# Side-chain replacements in a minibinder against a Paracoccus MOSC domain protein

The target was a MOSC domain-containing protein from Paracoccus, possibly a single domain of the full protein.

Target sequence: MSIRLALIRRHPVKSVGGEGLERVHLTPARRLPGDREWAILTESGERLALASQTEGAPDRWLPKSAFLRGVLSPAVQAVEGGWQDGRLTLRHPSQGSLSIDPETEGQLLIDWLRPLWPADAAPPTRLVRGAAIWTDQKWPWISILSLDSLQDLENRLGRPLGTHRWRANLWIEGASPFAERDWMGRVIRIGAAELRVTDHVGRCDATSADTSTGTRDGDMVADLRRLYGHTQFGIFAEVVTGAEIRIQDEVLP

Starting binder, 67 residues: QDNEDDFEEELQEILEYFRLMMSELRRSPSADPSSIRSFVSEFMEFLAEFFKEFGEDPDDLFDFFDF

Predicted complex (target, then binder):
Amino acid sequence: MSIRLALIRRHPVKSVGGEGLERVHLTPARRLPGDREWAILTESGERLALASQTEGAPDRWLPKSAFLRGVLSPAVQAVEGGWQDGRLTLRHPSQGSLSIDPETEGQLLIDWLRPLWPADAAPPTRLVRGAAIWTDQKWPWISILSLDSLQDLENRLGRPLGTHRWRANLWIEGASPFAERDWMGRVIRIGAAELRVTDHVGRCDATSADTSTGTRDGDMVADLRRLYGHTQFGIFAEVVTGAEIRIQDEVLP
Amino acid sequence: QDNEDDFEEELQEILEYFRLMMSELRRSPSADPSSIRSFVSEFMEFLAEFFKEFGEDPDDLFDFFDF
Repeated sequence: MSIRLALIRRHPVKSVGGEGLERVHLTPARRLPGDREWAILTESGERLALASQTEGAPDRWLPKSAFLRGVLSPAVQAVEGGWQDGRLTLRHPSQGSLSIDPETEGQLLIDWLRPLWPADAAPPTRLVRGAAIWTDQKWPWISILSLDSLQDLENRLGRPLGTHRWRANLWIEGASPFAERDWMGRVIRIGAAELRVTDHVGRCDATSADTSTGTRDGDMVADLRRLYGHTQFGIFAEVVTGAEIRIQDEVLP
Repeated sequence: QDNEDDFEEELQEILEYFRLMMSELRRSPSADPSSIRSFVSEFMEFLAEFFKEFGEDPDDLFDFFDF
């Protein structure tokens, strides 16, 4: 039984949306191209960023709580979409569709998202771009998840979960459930690319949202702990040999 | 994507940010006491908002600092 790359997903904006790709070029020591290149500051995050500026220091690291985070809003987890004809094109069950140039029209996204955001959290204020936005993880790693592992989890829970809630980059198929956990520290091959498996992906409560409805449908952290004894799902890997990868490429562990 | 569900882990990240920024401000030739006070004020507001988002009492915030 051969293992194949089943899905490639890119998430241009932290916590918001996501898109399927047929192929992508991987570059050593880099994240998936265009992944999480944008983020949304909250009001308190923006005030903090402005107060921390010093002369000649253009970009600054900020803690992840300075940005819009999906864990605070199940509704935001139902946003889908990505790039179409050079525009960020998003959709949501209760908000309809939005198509913007994120370089110049970020406020339209902020206004579009605001009804989805809880009243008792710092509201979103500004869409920003930058290499210094690393708040989910500080390493240039790619996440790899298994459809076979997902099927095992769905079987144990007795309900579908889908792939969107995980915000993963690569989905593989054709391995035994959770076989990818045994690849820790190895260099694996996907098509002509080589990746070193670096760590497990820890999961937070953002994965407890049903991405078709934008409502909480369980307690994923509690379920993972009960079923498997940990709160991890998926693996991270660092690209060590770059290449274009495509869906249906062979995966060699 | 992220493995933060832990109030303590996120709090430690925020406190590390504060430590780094205070170090940078104290070394900056252009920083004055007013700029430092402004940063500390905005940081305390940010931290209070963080406590509120996790359902913690913002008044407990002052137990973490001697300002």

The site centred on target L48, A51, S52, W61, L62 and P63, a largely nonpolar patch bordered by the basic residues R47, R60, K64 and R69. The binder lay across it with two helices. All structures were predicted, and every binding call was computed from them rather than measured. Each mutant was compared with its parent, the best design up to that point.

## 1. E13D, F43I

The predicted affinity flag for E13D with F43I was flat. On binder helix 1, the shorter D13 kept the contacts with target W61 and P63 and the hydrogen bond to the K64 backbone. On helix 2, isoleucine met target L48 as phenylalanine had. Both replacements seemed to do the old jobs, and the parent stayed.

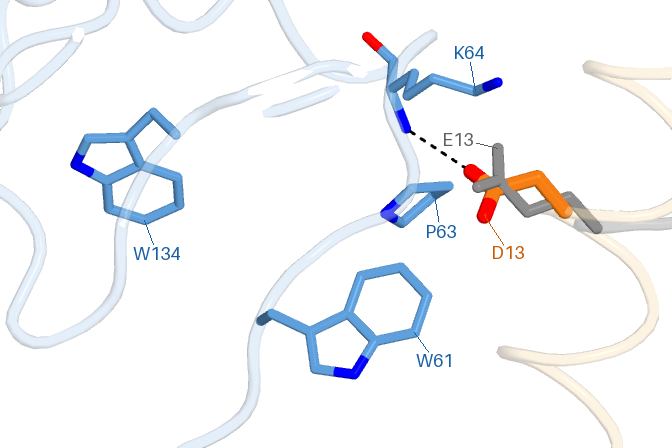
E13D near target W61, P63 and K64, with the old side chain in gray, the new one in orange and target residues in blue. In every panel, a dashed line is a polar contact in that particular model; the text goes by what most predictions agree on, which may be fewer bonds.

## 2. Y17F, M21T

Against the parent, Y17F with M21T was predicted to make a better binder. On helix 1, binder F17 gave up the tyrosine's hydrogen bond to target S52 but packed against that serine, along with L48, W61, L62 and P63. Binder T21 kept methionine's contact with target S52 and lost the one with R60. A purely nonpolar ring may suit this patch, though neither replacement was tested alone. Both were carried forward.

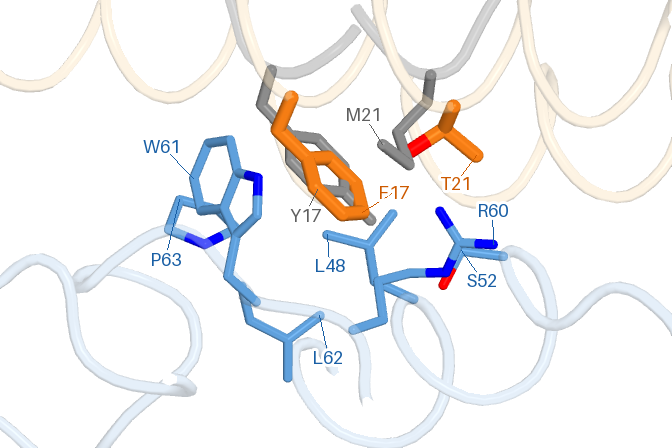
Y17F and M21T beside target L48, S52, R60, W61, L62 and P63.

## 3. D5E, E49Q

Looked at D5E with E49Q, and the predicted call was enhanced binding. In the parent, D5 on helix 1 had no consistent partner, whereas the longer glutamate reached a salt bridge with target K64. On helix 2, Q49 stayed against target A122 while its hydrogen bond moved from the backbone of A122 to that of D120. An amide can donate to a backbone carbonyl, which a carboxylate cannot. Either change could have helped, and this mutant became the parent.

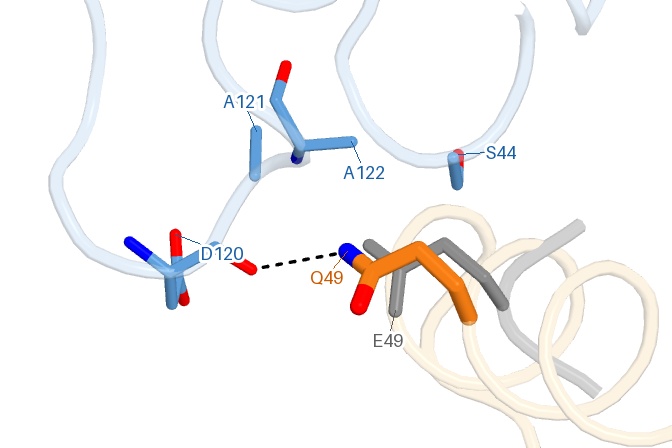
E49Q beside target S44, D120, A121 and A122.

## 4. D2S, D6Q, S35K

For D2S, D6Q and S35K, the predicted affinity flag was up. Binder S35 on helix 2 had made no lasting contact, but lysine hydrogen-bonded to the backbone of target L50, A51 and Q53. Exposed carbonyls at the end of a helix generally welcome such a positive charge.

In the binder's opening loop, S2 lost aspartate's salt bridge to target R36 and only grazed V221 and R225. Binder Q6, at a previously unengaged position, brushed target R69, V71, C204 and D205. The binder also shifted, adding backbone hydrogen bonds from its Q1 to target R203 and T231 and a salt bridge from its E5 to target R225. The gain could not be assigned to one replacement, and all three were kept.

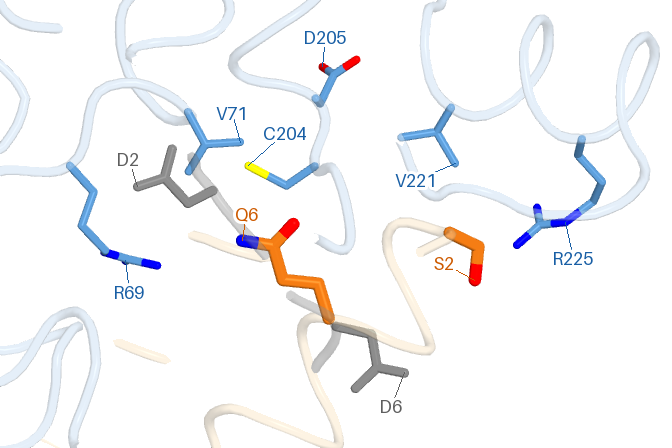
D2S and D6Q, with the old binder laid onto the new pose, near target R69, V71, C204, D205, V221 and R225.

## 5. E10D, K35W, E42D

E10D, K35W and E42D together were predicted to leave a poorer binder than the parent. Binder D10 kept the salt bridge to target R69 but no longer lay against K64. W35 rested on target T54 without lysine's hydrogen bonds, and D42 on helix 2 kept target A51 but lost the R47 salt bridge. The missing polar contacts probably contributed, and the parent was retained.

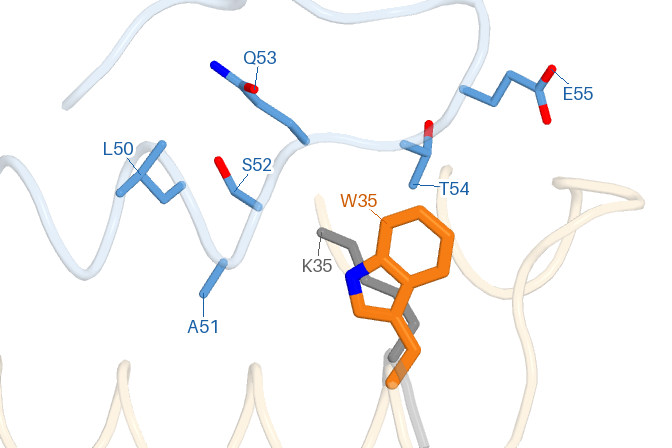
K35W beside target L50, A51, Q53 and T54.

## 6. L20T, S38F, F50L

Next came L20T, S38F and F50L, with a predicted call of little change in binding. Binder position 20 stayed peripheral, skimming target R60 instead of W61. On helix 2, F38 firmed up a faint contact with target A51, while L50 only brushed target R69 and S65, the latter of which phenylalanine had packed against. These small changes may have cancelled or mattered little, and none was kept.

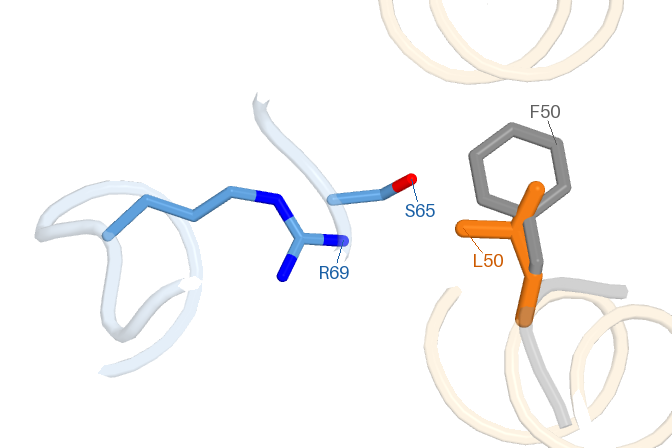
F50L beside target S65 and R69.

## 7. F17V, F39Y, F46Y

The mutant F17V, F39Y, F46Y was flagged down in predicted affinity. Binder F17 had spanned target L48, S52 and R60 through P63, but valine reached only P63. On helix 2, Y39 added a contact with target L48, and Y46 kept its packing while gaining hydrogen bonds to target S65 and A66. Losing the ring at position 17 plausibly outweighed these additions, although burying new hydroxyls can also carry a cost. The parent stayed.

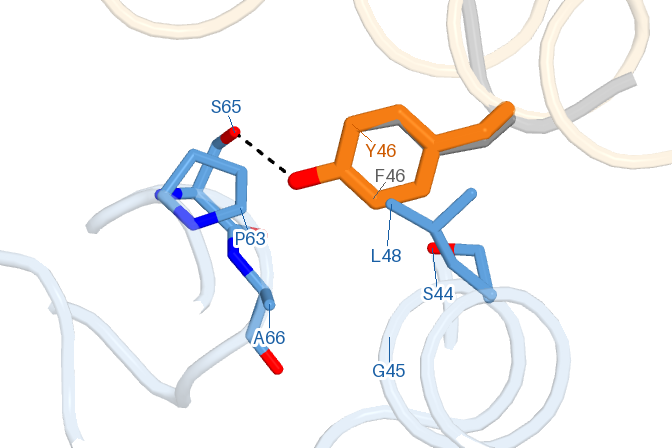
F46Y among target S44, G45, L48, P63, S65 and A66.

## 8. E24D, F50L

Against the parent, E24D with F50L was predicted to leave binding about the same. On helix 1, D24 preserved the salt bridge to target R60 and also met T54, so the shorter acid apparently sufficed. Binder L50 again loosened the contact with target S65. Neither replacement was carried forward.

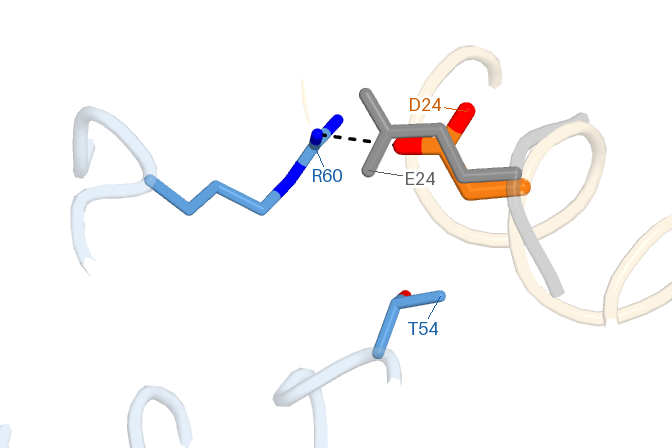
E24D beside target T54 and R60.

## 9. E13Y, E42D

Looked at E13Y with E42D, and the prediction was greatly reduced binding. Binder E13 had lain against target W61 and P63 while hydrogen-bonding to the K64 backbone, but tyrosine merely grazed W61. Binder D42 again lost target R47. The drop was larger than in mutant 5, which shared E42D, suggesting a cost from E13Y without isolating it. The parent was retained.

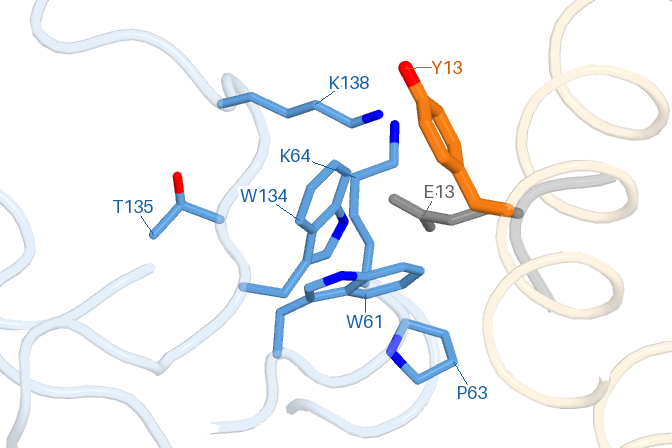
E13Y near target W61, P63, K64 and W134.

## 10. Q1F, K35F

With Q1F and K35F, the predicted affinity flag was flat. Binder F1 touched target G202 and kept the hydrogen bonds to R203 and T231, which came from the binder's main chain. F35 exchanged lysine's hydrogen bonds for packing against target T54. The new packing may have compensated, or the lysine may have mattered less than its contacts implied. The parent stayed.

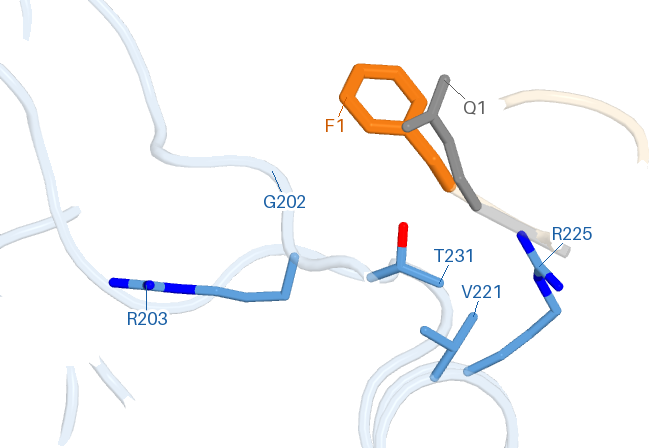
Q1F near target G202, R203 and T231.

## 11. E5D, E53W

Relative to the parent, E5D with E53W was predicted to give a poorer binder. Binder D5 still paired with target R225. On helix 2, W53 leaned on target L72, giving up glutamate's salt bridge to R69 and its contacts with A121 and A122. Hydrogen bonds from binder Q1 and Q49 also disappeared. Removing the charge at position 53 seemed the likelier cause, and the mutant was set aside.

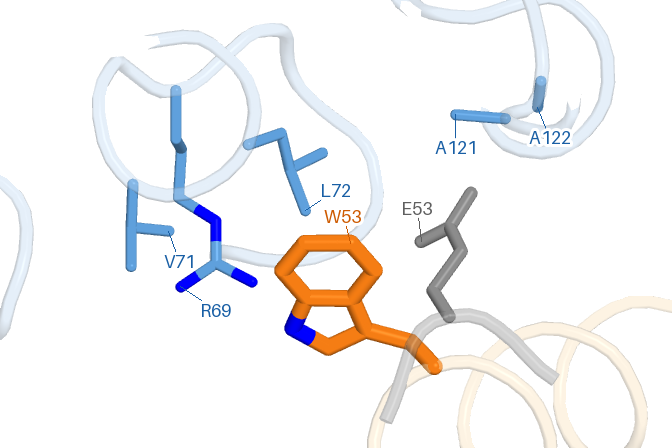
E53W among target R69, V71, L72, A121 and A122.

## 12. E16Q, F39V

For E16Q with F39V, the predicted call was reduced binding. On helix 1, Q16 turned a glancing contact with target W61 into a fuller one. Binder F39 had covered target A51 and S52, whereas valine hardly reached A51. The lost ring coverage offered the simpler explanation, and neither replacement was kept.

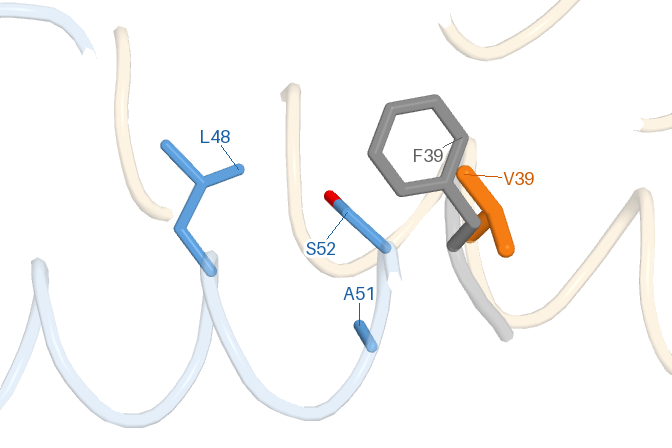
F39V beside target L48, A51 and S52.

## 13. L25R, E42H

The predicted affinity flag for L25R with E42H was down. On helix 1, R25 traded leucine's packing against target T54 for hydrogen bonds to the A51 and Q53 backbone. It may have competed there with binder K35, which lost its bond to target L50. Binder H42 kept target A51 but lost R47, and binder Q1 lost its hydrogen bonds. The parent stayed.

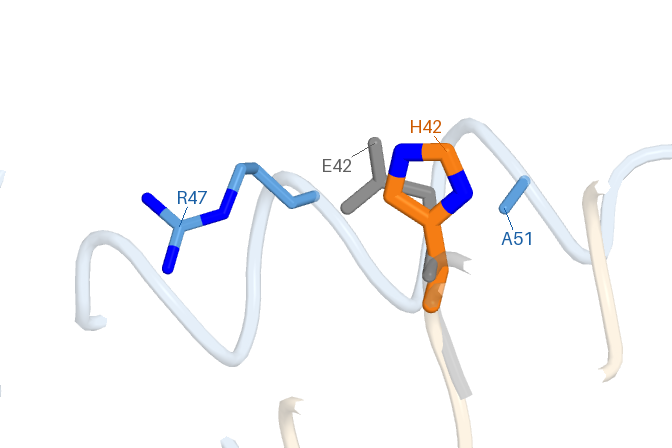
E42H beside target R47 and A51.

## 14. E9R, E42Y

Against the parent, E9R with E42Y was predicted to leave a poorer binder. Reversing the charge at position 9 on helix 1 removed a salt bridge to target K64 and left only a faint contact with R203. Binder Y42 still lay against target R47 and A51 but made no salt bridge. Both changes removed acids facing basic residues, a plausible cause, though binder Q1 also lost its hydrogen bonds. Neither was carried forward.

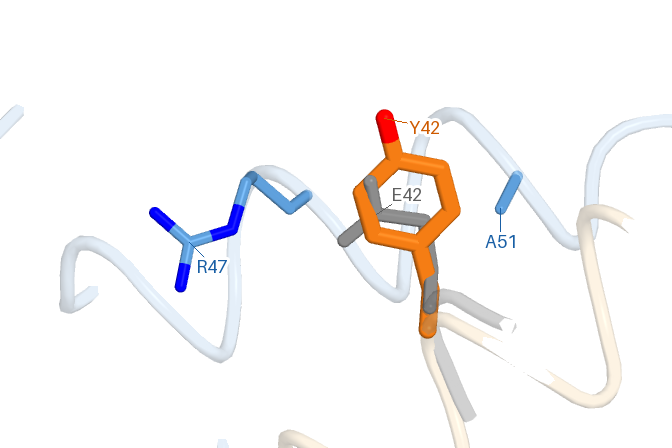
E42Y beside target R47 and A51.

## 15. F39H, E53P

Looked at F39H with E53P, and the predicted call was far weaker binding. The smaller, more polar H39 kept target S52 but lost A51. Binder P53 touched target L72 in place of R69, A121 and A122, and proline may also have distorted helix 2. Binder F43 lost its contact with target L48 as well, consistent with a wider disturbance. The parent was retained.

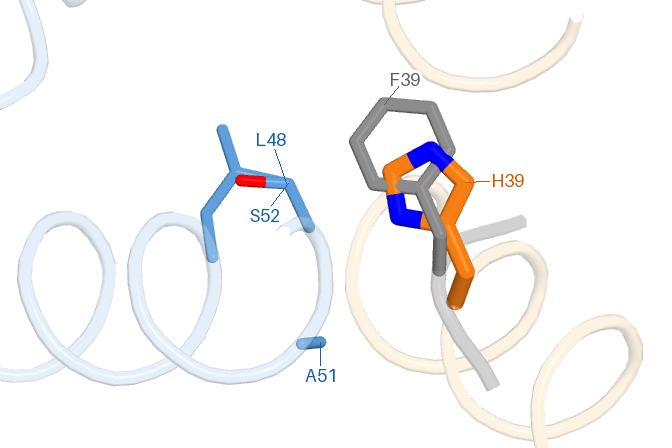
F39H beside target L48, A51 and S52.

## 16. F43V, F50I

F43V with F50I was flagged flat in predicted affinity. Binder V43 only skimmed target L48, where the ring had packed, while I50 maintained the contact with target S65. As in mutants 1, 6 and 8, smaller nonpolar side chains appeared adequate at these positions. The parent stayed.

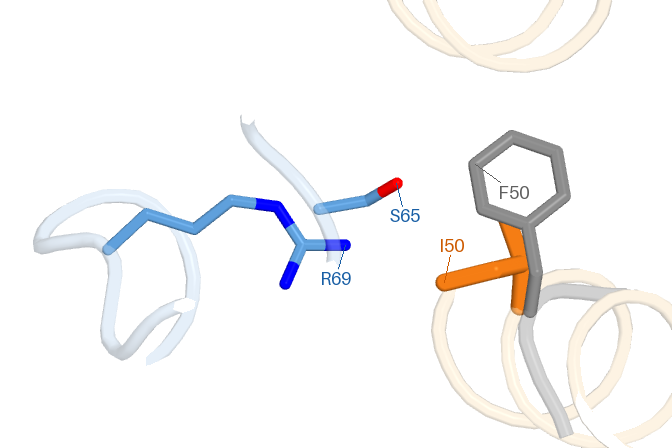
F50I beside target S65 and R69.

## The best design

Mutant 4 was the best overall and was predicted to bind far better than the starting design. It carried D2S, D5E, D6Q, Y17F, M21T, S35K and E49Q.

Final sequence: QSNEEQFEEELQEILEFFRLTMSELRRSPSADPSKIRSFVSEFMEFLAQFFKEFGEDPDDLFDFFDF

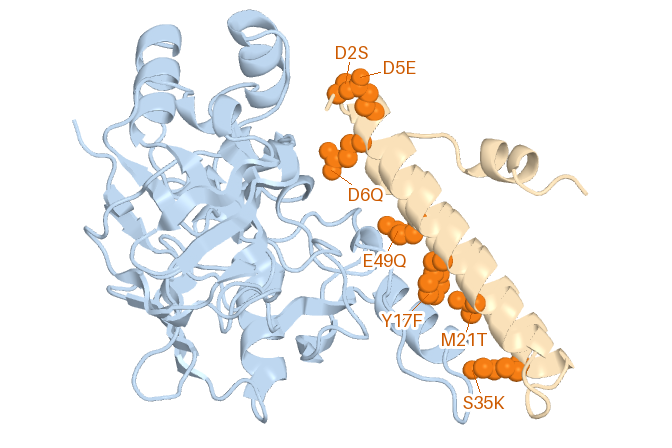
The whole final complex, with the target in pale blue, the binder in pale orange and side chains that differ from the start as orange spheres.

## What this target wants from a binder

Because replacements always came in groups, preferences at single positions remained inferences. The predictions favored aromatic coverage of the central patch, with binder F17 across target L48 and W61 through P63, F39 on target A51 and S52, and F46 between target L48 and S65. Binder positions 43 and 50 tolerated smaller nonpolar residues.

Around that patch, the predictions favored acids facing the basic rim: binder E42 with target R47, E10 and E53 with target R69, E9 with target K64, E24 with target R60, and E5 with target R225. Aspartate served at binder position 24, and at 13 against the target K64 backbone. Position 42 appeared to need glutamate's length as well as its charge, since every mutant that altered it was predicted to bind worse. Binder K35 and Q49 added hydrogen bonds to the target backbone, although one mutant with phenylalanine at 35 held level.

The changes to avoid, as far as the predictions showed, were shrinking the rings at binder positions 17 and 39, putting a bulky ring at 13, and removing the negative charge at 9, 42 or 53.